The target is a peptidyl-prolyl cis-trans isomerase from Flavobacteriales.

Target sequence: MIRLLIVSIFLFTACKSKVVQYPVDYDKDEFMKFSQDRNKEILEEDNQLIKNYIDSTGVNYSKTNFGFWISNSAQYTETMAKGGDYVKYEYEVLDFDNNVVYSKKELGINDAILGKEDLPRGLHVTLQLIEKGDSATALYPSFLAFGGYGDRDRVGGNAPLIFKVKVLDIKKSAKQNPKN

Starting minibinder: SVMAELRELVEENGGLPVEFPLKLEDGEAIVTITIVRMRLDDDGDEPLYFVSIQVLADDDDAPKTVSLFDATESEVASMSDDDVERMARRLLE

Folding the sequences together gives this model.
């Protein structure tokens, strides 16, 4: 599951279909410009959907400097995980209609060495924002979830998602098992 | 340049990908490169980045991917368009 997050894709011809439904004459600069404009539109749509969701829930979310929203403090503390640390966690994935895409039970207990594992992009950061024993809800635009290719399973391309994450254990990478 | 635009996107838009075509001996592939800032700004630590390069050739059903999970700011800053193209071509071997 996690390893496929980066490699999940639309099959064959996706790039031909993204710009035009039939072959057209183009150069690299035109292709890149169309692609970037489309990606910016996708991000704007995702962000608007997330903002509407936040407004409808009445829950206070903080926008992170990484481009997603989280339900707890977006500030790092010395006891939270950082790159190189071991983190044990569990999570659940929902869409913005609150349908469960992947349940906590089916995902089970996971672990990672932060910055060394193939995780959804936003999850790498989210795991650094949660104290051991605590939970948070993260709201991702699609590019911080499974991106334009999806996960080649239940998530299609360009899908914004909700991740509900609980950190079960943190082991600091250096000599420091206690805080800091 | 691809890398110049990508670095700008990282700072503005939470890691939007850049996509471009790559010419092959018998066709083309689409390269998708994404950079996401992984580490929070904190006291003195250098930012770390997730870097993903995906390549989907014309006749393939799925992209091939390589990822760098702990790229440093200097590694990202030194990555050129030629580096990305070389990595993408290697994925197709």
């Amino acid at each position: 599951m996690i390893r496929l997050l980066i490699v999940s894709i639309f099959l064959f011809t996706a790039c031909k279909s993204k710009v035009v439904q039939y072959p057209v004459d183009y150069d690299k600069d035109e292709f890149m410009k169309f692609s970037q404009d489309r990606n910016k539109e996708i991000l704007e749509e995702d962000n608007q959907l997330i903002k509407n969701y936040i407004d409808s829930t009445g829950v206070n979310y903080s926008k992170t400097n990484f481009g997603f929203w989280i339900s707890n403090s977006a500030q790092y503390t010395e006891t939270m995980a950082k790159g190189g640390d071991y983190v044990k966690y569990e999570y659940e994935v929902l869409d913005f209609d609150n349908n469960v895409v992947y349940s906590k039970k089916e995902l089970g207990i996971n672990d990672a060495i932060l910055g060394k594992e193939d995780l959804p992009r936003g999850l790498h950061v989210t795991l650094q924002l949660i104290e051991k024993g605590d939970s948070a809800t993260a709201l991702y635009p699609s590019f911080l979830a499974f991106g334009g290719y999806g996960d080649r399973d239940r998530v299609g391309g360009n899908a914004p998602l909700i991740f509900k994450v609980k950190v079960l254990d943190i082991k600091k990478s250096a000599k420091q098992n206690p805080k800091n | 340049s691809v890398m110049a635009e990508l670095r700008e996107l990282v700072e503005e838009n939470g890691g939007l990908p850049v996509e471009f075509p790559l010419k092959l001996e018998d066709g083309e592939a689409i390269v998708t490169i994404t950079i996401v800032r992984m580490r929070l700004d904190d006291d003195g630590d250098e930012p770390l980045y997730f870097v993903s390069i995906q390549v989907l050739a014309d006749d393939d059903d799925a992209p091939k991917t390589v990822s760098l999970f702990d790229a440093t700011e200097s590694e990202v800053a030194s990555m050129s368009d030629d580096d990305v193209e070389r990595m993408a071509r290697r994925l197709l071997e």

All structures and binding outcomes here are computed predictions, not laboratory measurements.

The first candidate carries P21V, E28D and Q54M. In the starting design, binder Pro21 rests against target Lys28 and Phe31, binder Gln54 lies on target Tyr149, and binder Glu28 has no lasting contact. The candidate ranks far worse. It cannot be placed reliably on the target, so no single replacement can be blamed, and the starting design remains the parent.

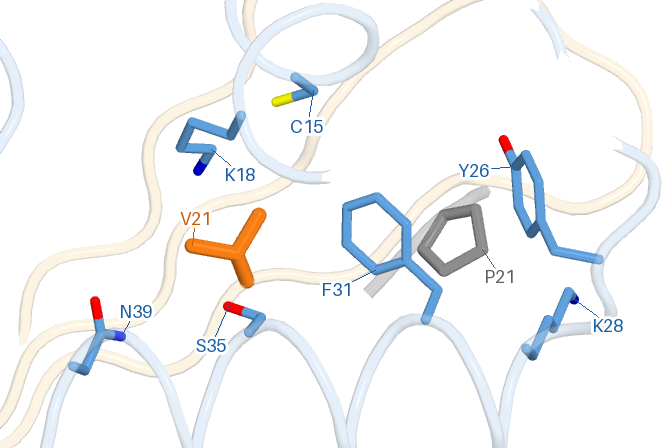
P21V, overlaid on the parent's pose near target Lys28 and Phe31, with the old side chain gray, the new one orange and target residues blue. These views use one predicted model apiece and draw its polar contacts as dashes; the text counts only contacts that most of the models share.

Next come L16G, T34S and L56P. Binder Leu16 sits against target Lys40, Leu43 and Phe143, while Thr34 meets target Arg121 and Leu56 grazes target Tyr149. Predicted affinity decreases sharply. The binder shifts, with Gly16 only brushing Phe143 and Ser34 only brushing Arg121. Removing the leucine side chain from a largely hydrophobic patch is a plausible cause, although proline may also disturb the strand at 56.

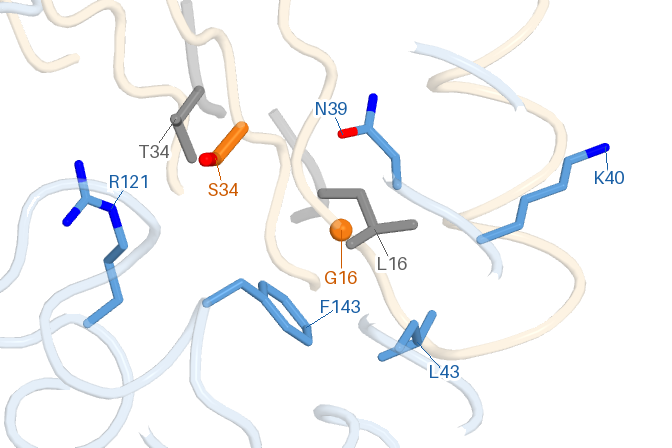
L16G and T34S, with target Lys40, Leu43, Arg121 and Phe143.

Another candidate combines L16I, S52D and F69K. Besides Leu16, these affect Ser52, a strand residue at the edge of target Arg121's reach, and Phe69, which lies along the target loop from Gly115 to Asp118. It scores above the parent and takes its place. In a shifted pose, Ile16 keeps contact with target Leu43 and Asp52 forms a salt bridge with Arg121. Lys69 pairs with Asp118 and hydrogen-bonds to the backbone of target Lys116. Complementary charges probably suit this polar surface, though the replacements share the credit.

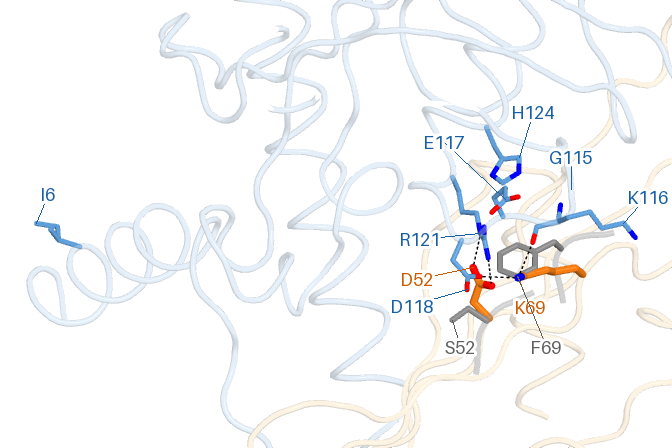
F69K and S52D, with target Lys116, Asp118 and Arg121.

V2I, R37E and R39Y follow. Val2, in the binder's first helix, touches target Met32. Binder Arg37 leans on target Phe66, and Arg39, in the adjoining loop, skims Phe66 and target Gln128. The modelled interaction gets stronger, making this the new parent. Ile2 reaches target Lys28 as well as Met32, Glu37 stays on Phe66, and Tyr39 settles against target Gly83, Gly115 and His124. Glycines leave backbone exposed, which may suit a flat ring. Binder Gly14 also gains a backbone hydrogen bond to Phe66.

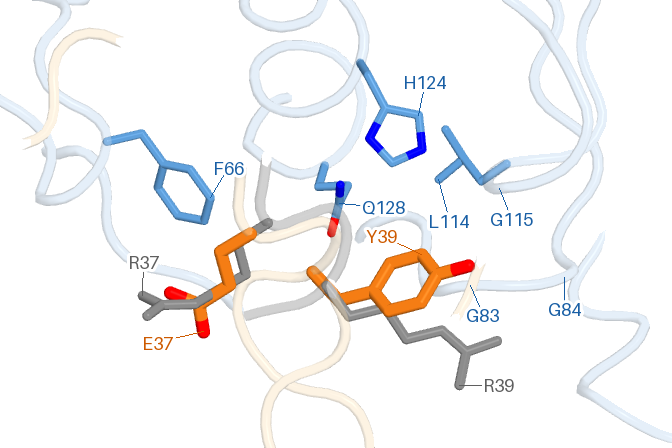
R39Y and R37E, with target Phe66, Gly83, Gly115 and His124.

The next replacements are L9F, V18L and E19G. Binder Leu9 and Val18 make only glancing contacts with the target helix bearing Met32, Gln36 and Lys40, whereas Glu19 hydrogen-bonds to target Ser35 and Asn39. This candidate scores far below the parent. Phe9 reaches Lys40 and Leu18 reaches Gln36, but Gly19 offers only a backbone bond to Ser35, and the binder's Gly14 bond disappears. Glycine may both cost a polar anchor and loosen the strand.

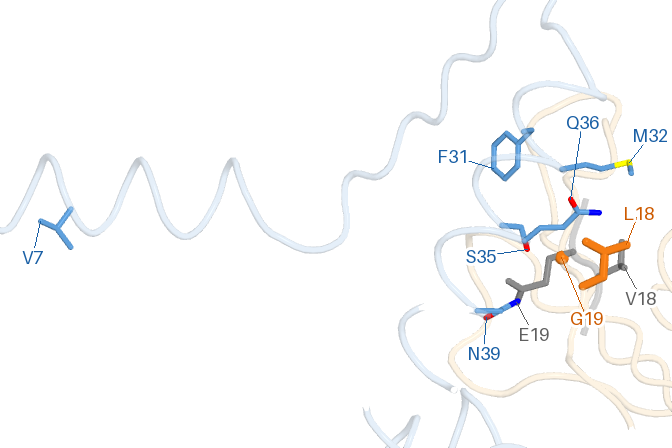
E19G and V18L, with target Met32, Ser35, Gln36 and Asn39.

D70T and E85S remove acidic groups from the binder. Asp70 is in marginal contact with target Lys116, and Glu85, on the third helix, forms a salt bridge with target Lys28. Predicted affinity decreases. Thr70 merely grazes target Gly115 and Ser85 has no steady partner, suggesting that negative charge near these lysines is useful.

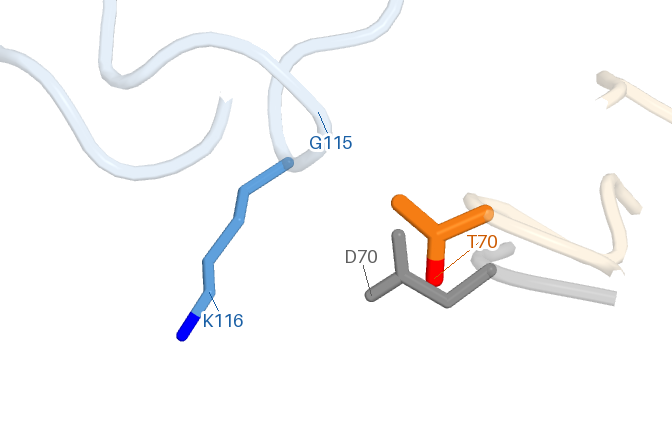
D70T, with target Gly115 and Lys116.

A further candidate has E5M, P17A and E37K. Binder Glu5 brushes target Met32, Pro17 nestles against target Asn39 and Phe143, and Glu37 contacts target Phe66. The modelled interaction gets much weaker. Met5 meets target Gln36 and Lys37 stays on Phe66, but Ala17 has only a backbone bond to Asn39, and binder Ile16 leaves target Lys40 and Leu43. The proline may help shape this loop, though the charge reversal at 37 could also matter.

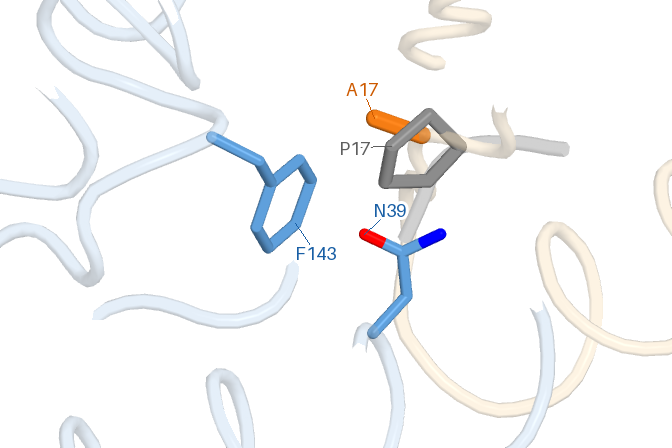
P17A, with target Asn39 and Phe143.

L6A and Q54Y alter a helix residue with no persistent target contact and the strand glutamine lying on target Tyr149. The candidate ranks better and becomes the parent. Ala6 still makes no steady contact, while Tyr54 sits against Tyr149 and binder Thr32 gains a hydrogen bond to that same tyrosine. Aromatic packing is the likelier explanation, but an indirect effect of Ala6 cannot be excluded.

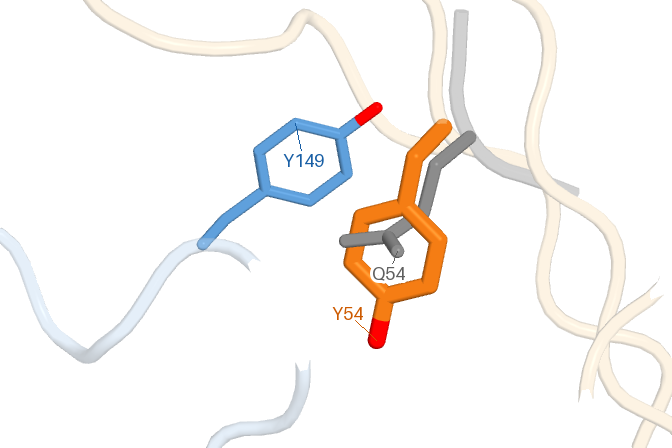
Q54Y, with target Tyr149.

E19D shortens the binder side chain bonded to target Ser35 and Asn39, and K69H accompanies it, replacing the partner of target Asp118. Predicted affinity is essentially unchanged, and the parent is kept. Asp19 preserves the bonds to Ser35 and Asn39. His69 hydrogen-bonds to Asp118 and to the backbone of target Gly115. Both positions seem to tolerate substitutes that keep their polar partners.

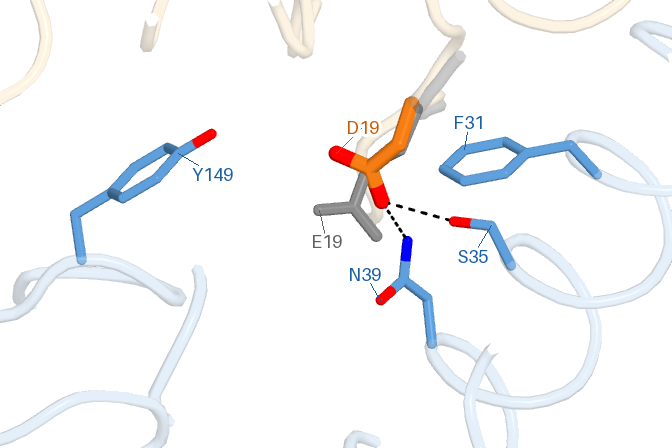
E19D, with target Ser35 and Asn39.

Then come E5Q, L40D and D41N. Binder Glu5 touches target Met32 and hydrogen-bonds to Gln36. Binder Leu40 is tucked among target Phe66, Tyr76, Val125, Gln128 and Leu129, with its neighbour Asp41 against Tyr76. The result scores below the parent. Gln5 retains the hydrogen bond, but neither Asp40 nor Asn41 holds on to the target. A mostly nonpolar pocket probably cannot repay the cost of stripping water from a carboxylate.

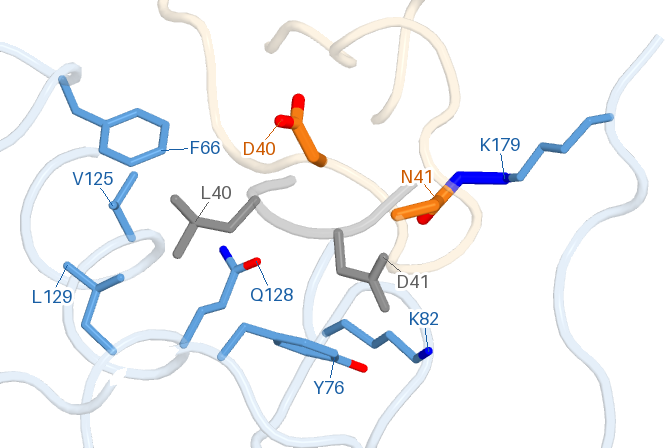
L40D and D41N, with target Phe66, Tyr76, Val125, Gln128 and Leu129.

L40D is also tried with I2V and P17L, changing the pocket leucine along with the binder residues on target Met32 and on target Asn39 and Phe143. This combination ranks far worse. No dependable pose emerges, so contacts cannot explain the result. The drop exceeds that of the previous candidate, hinting that the changes at 2 or 17 add a cost.

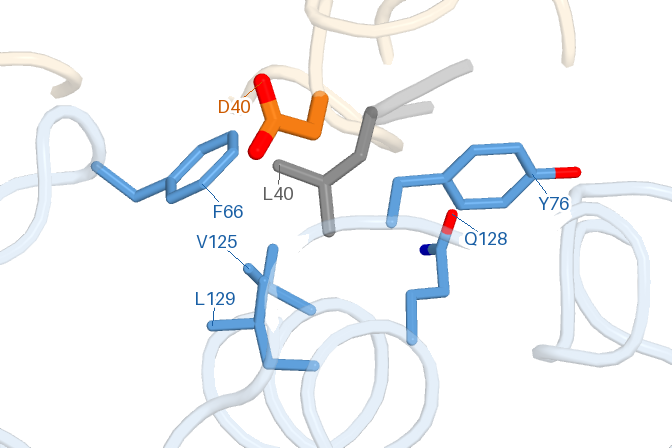
L40D, with target Phe66, Tyr76, Val125 and Leu129.

In the next candidate, E19D joins Y39R and K69E. Binder Glu19 bonds to target Ser35 and Asn39, Tyr39 covers target Gly83 and Gly115, and Lys69 pairs with target Asp118. Predicted affinity decreases steeply. Asp19 keeps its bonds, but Arg39 leaves the glycines for target Gln128, and Glu69 hardly reaches its loop. Loss of the ring and repulsion from Asp118 are both likely contributors.

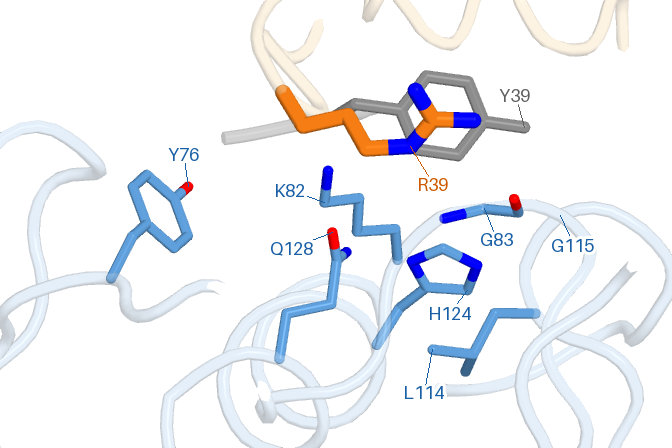
Y39R, with target Gly83, Gly115 and Gln128.

Pairing Y39R with Y54E replaces the binder tyrosines on the target glycines and on target Tyr149. The modelled interaction becomes far weaker. Arg39 makes only fleeting contacts, while Glu54 still lies on Tyr149, presumably less favorably than a ring. Farther away, binder Asn13 and Gly14 lose target Phe66, so the effect extends beyond the replaced residues.

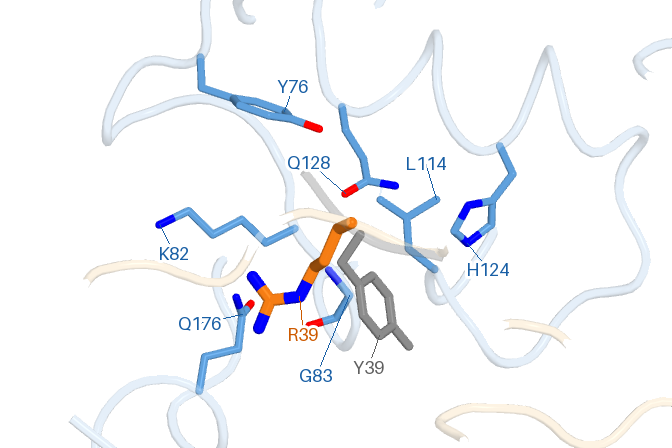
Y39R, with target Gly83, His124 and Gln128.

F20H and D81P both concern target Lys28. Binder Phe20 presses against it and target Met32, and binder Asp81 forms a salt bridge with it. The candidate scores far below the parent. His20 keeps Lys28 but loses Met32, and Pro81 has no stable contact. A more polar ring, a missing charge and a proline in the third helix could each contribute.

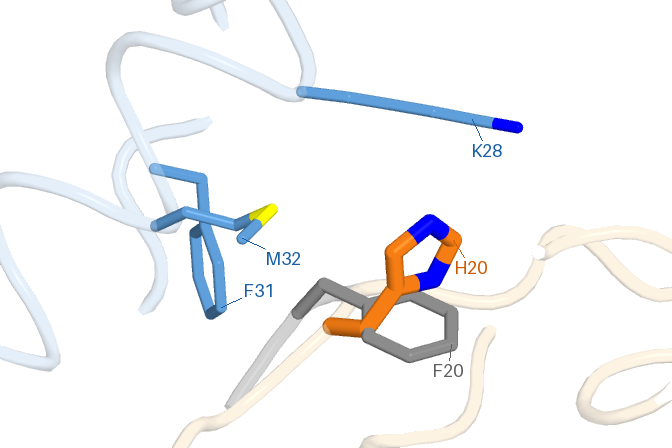
F20H, with target Lys28, Phe31 and Met32.

G14T and L56N change the loop glycine whose backbone bonds to target Phe66 and the strand leucine beside target Tyr149. This candidate ranks worse. Thr14 touches target Leu43 instead of making the backbone bond, while Asn56 stays against Tyr149. A branched side chain may disfavor the loop shape that glycine permits, and asparagine offers the tyrosine less nonpolar surface.

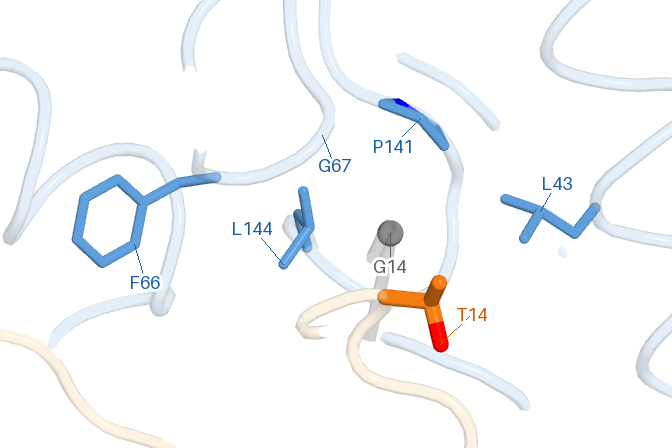
G14T, with target Leu43 and Phe66.

V18L is next combined with F50L. Binder Val18 lightly touches target Met32 and Gln36, and Phe50 lies against target Arg121 and His124. The candidate scores about level with the parent, which is retained. Leu18 fits more closely against Met32 and Gln36, whereas Leu50 only skims Arg121. A gain may offset a loss, or neither may matter much. The result makes V18L a less likely cause of the earlier drop with L9F and E19G.

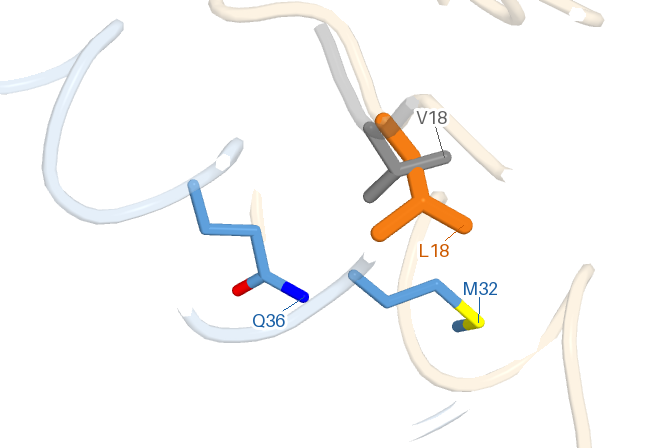
V18L, with target Met32 and Gln36.

P17I, Y39R and K69Q replace the binder proline on target Asn39 and Phe143, the tyrosine on the target glycines, and the lysine paired with target Asp118. Predicted affinity decreases greatly. Ile17 keeps the proline's partners, but Arg39 moves to target Tyr76 and Gln128, and Gln69 makes only faint contacts. Every candidate that restores Arg39 ranks far worse, which points to that position, although the replacement never appears alone.

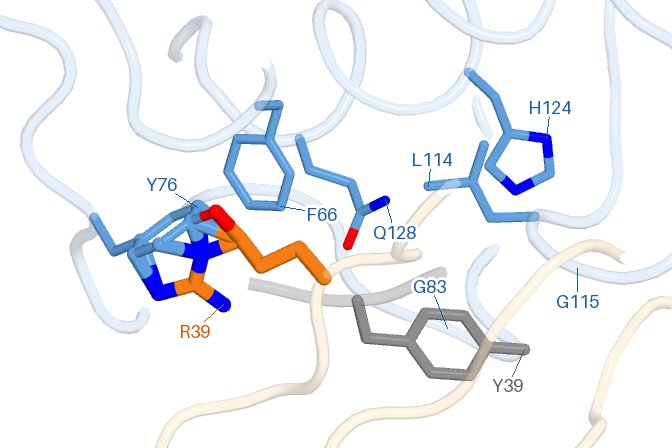
Y39R, with target Tyr76, Gly83, Gly115 and Gln128.

I30M and Y39H alter the strand isoleucine touching target Tyr22 and Phe31 and, again, the tyrosine over target Gly83 and Gly115. The modelled interaction gets weaker. Met30 keeps only Phe31, and His39 makes little contact. Histidine's smaller, more polar ring seems not to reproduce the tyrosine's fit, though the lost Tyr22 contact may share the blame.

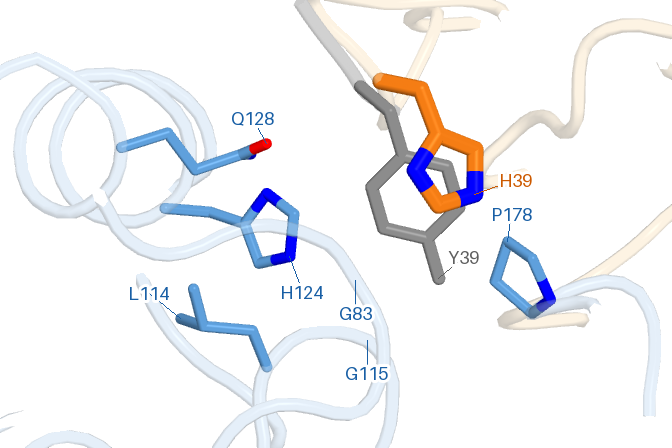
Y39H, with target Gly83, Gly115 and Gln128.

The best design is therefore the parent established by L6A and Q54Y, which also carries V2I, L16I, R37E, R39Y, S52D and F69K. It ranks far better than the starting design, and its interface is predicted with confidence.

Final sequence: SIMAEARELVEENGGIPVEFPLKLEDGEAIVTITIVEMYLDDDGDEPLYFVDIYVLADDDDAPKTVSLKDATESEVASMSDDDVERMARRLLE

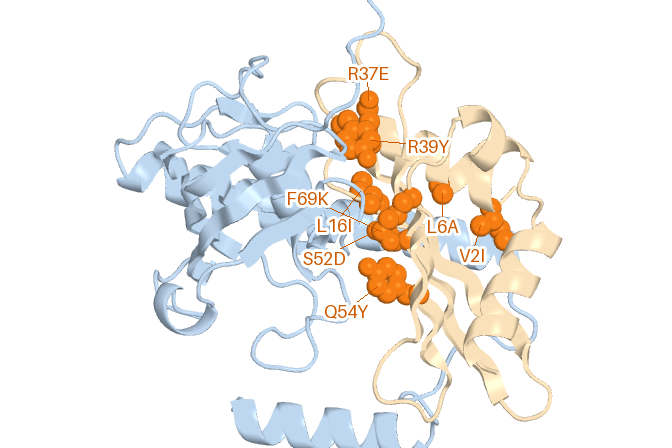
The final complex, with the target pale blue, the binder pale orange and the side chains that differ from the start as orange spheres.

Because replacements were always grouped, the preferences of individual positions are inferences. For packing, the predictions favor leucine at binder position 40, in the pocket lined by target Phe66, Tyr76, Val125 and Leu129, and tyrosines at 39 and 54, against the target glycines and Tyr149. They also favor nonpolar side chains at binder positions 2, 16, 20 and 30, facing target Met32, Leu43 and Phe31, with Gly14 and Pro17 retained in the binder's loop.

Among polar contacts, they favor an acid at binder position 52 for target Arg121, lysine or histidine at 69 for target Asp118, and glutamate or aspartate at 19 for target Ser35 and Asn39. Acids at binder positions 70, 81 and 85 complement target Lys116 and Lys28. The predictions argue against charge at binder positions 39, 40 and 54, an acid at 69, glycine at 16 or 19, and new prolines within strands or helices.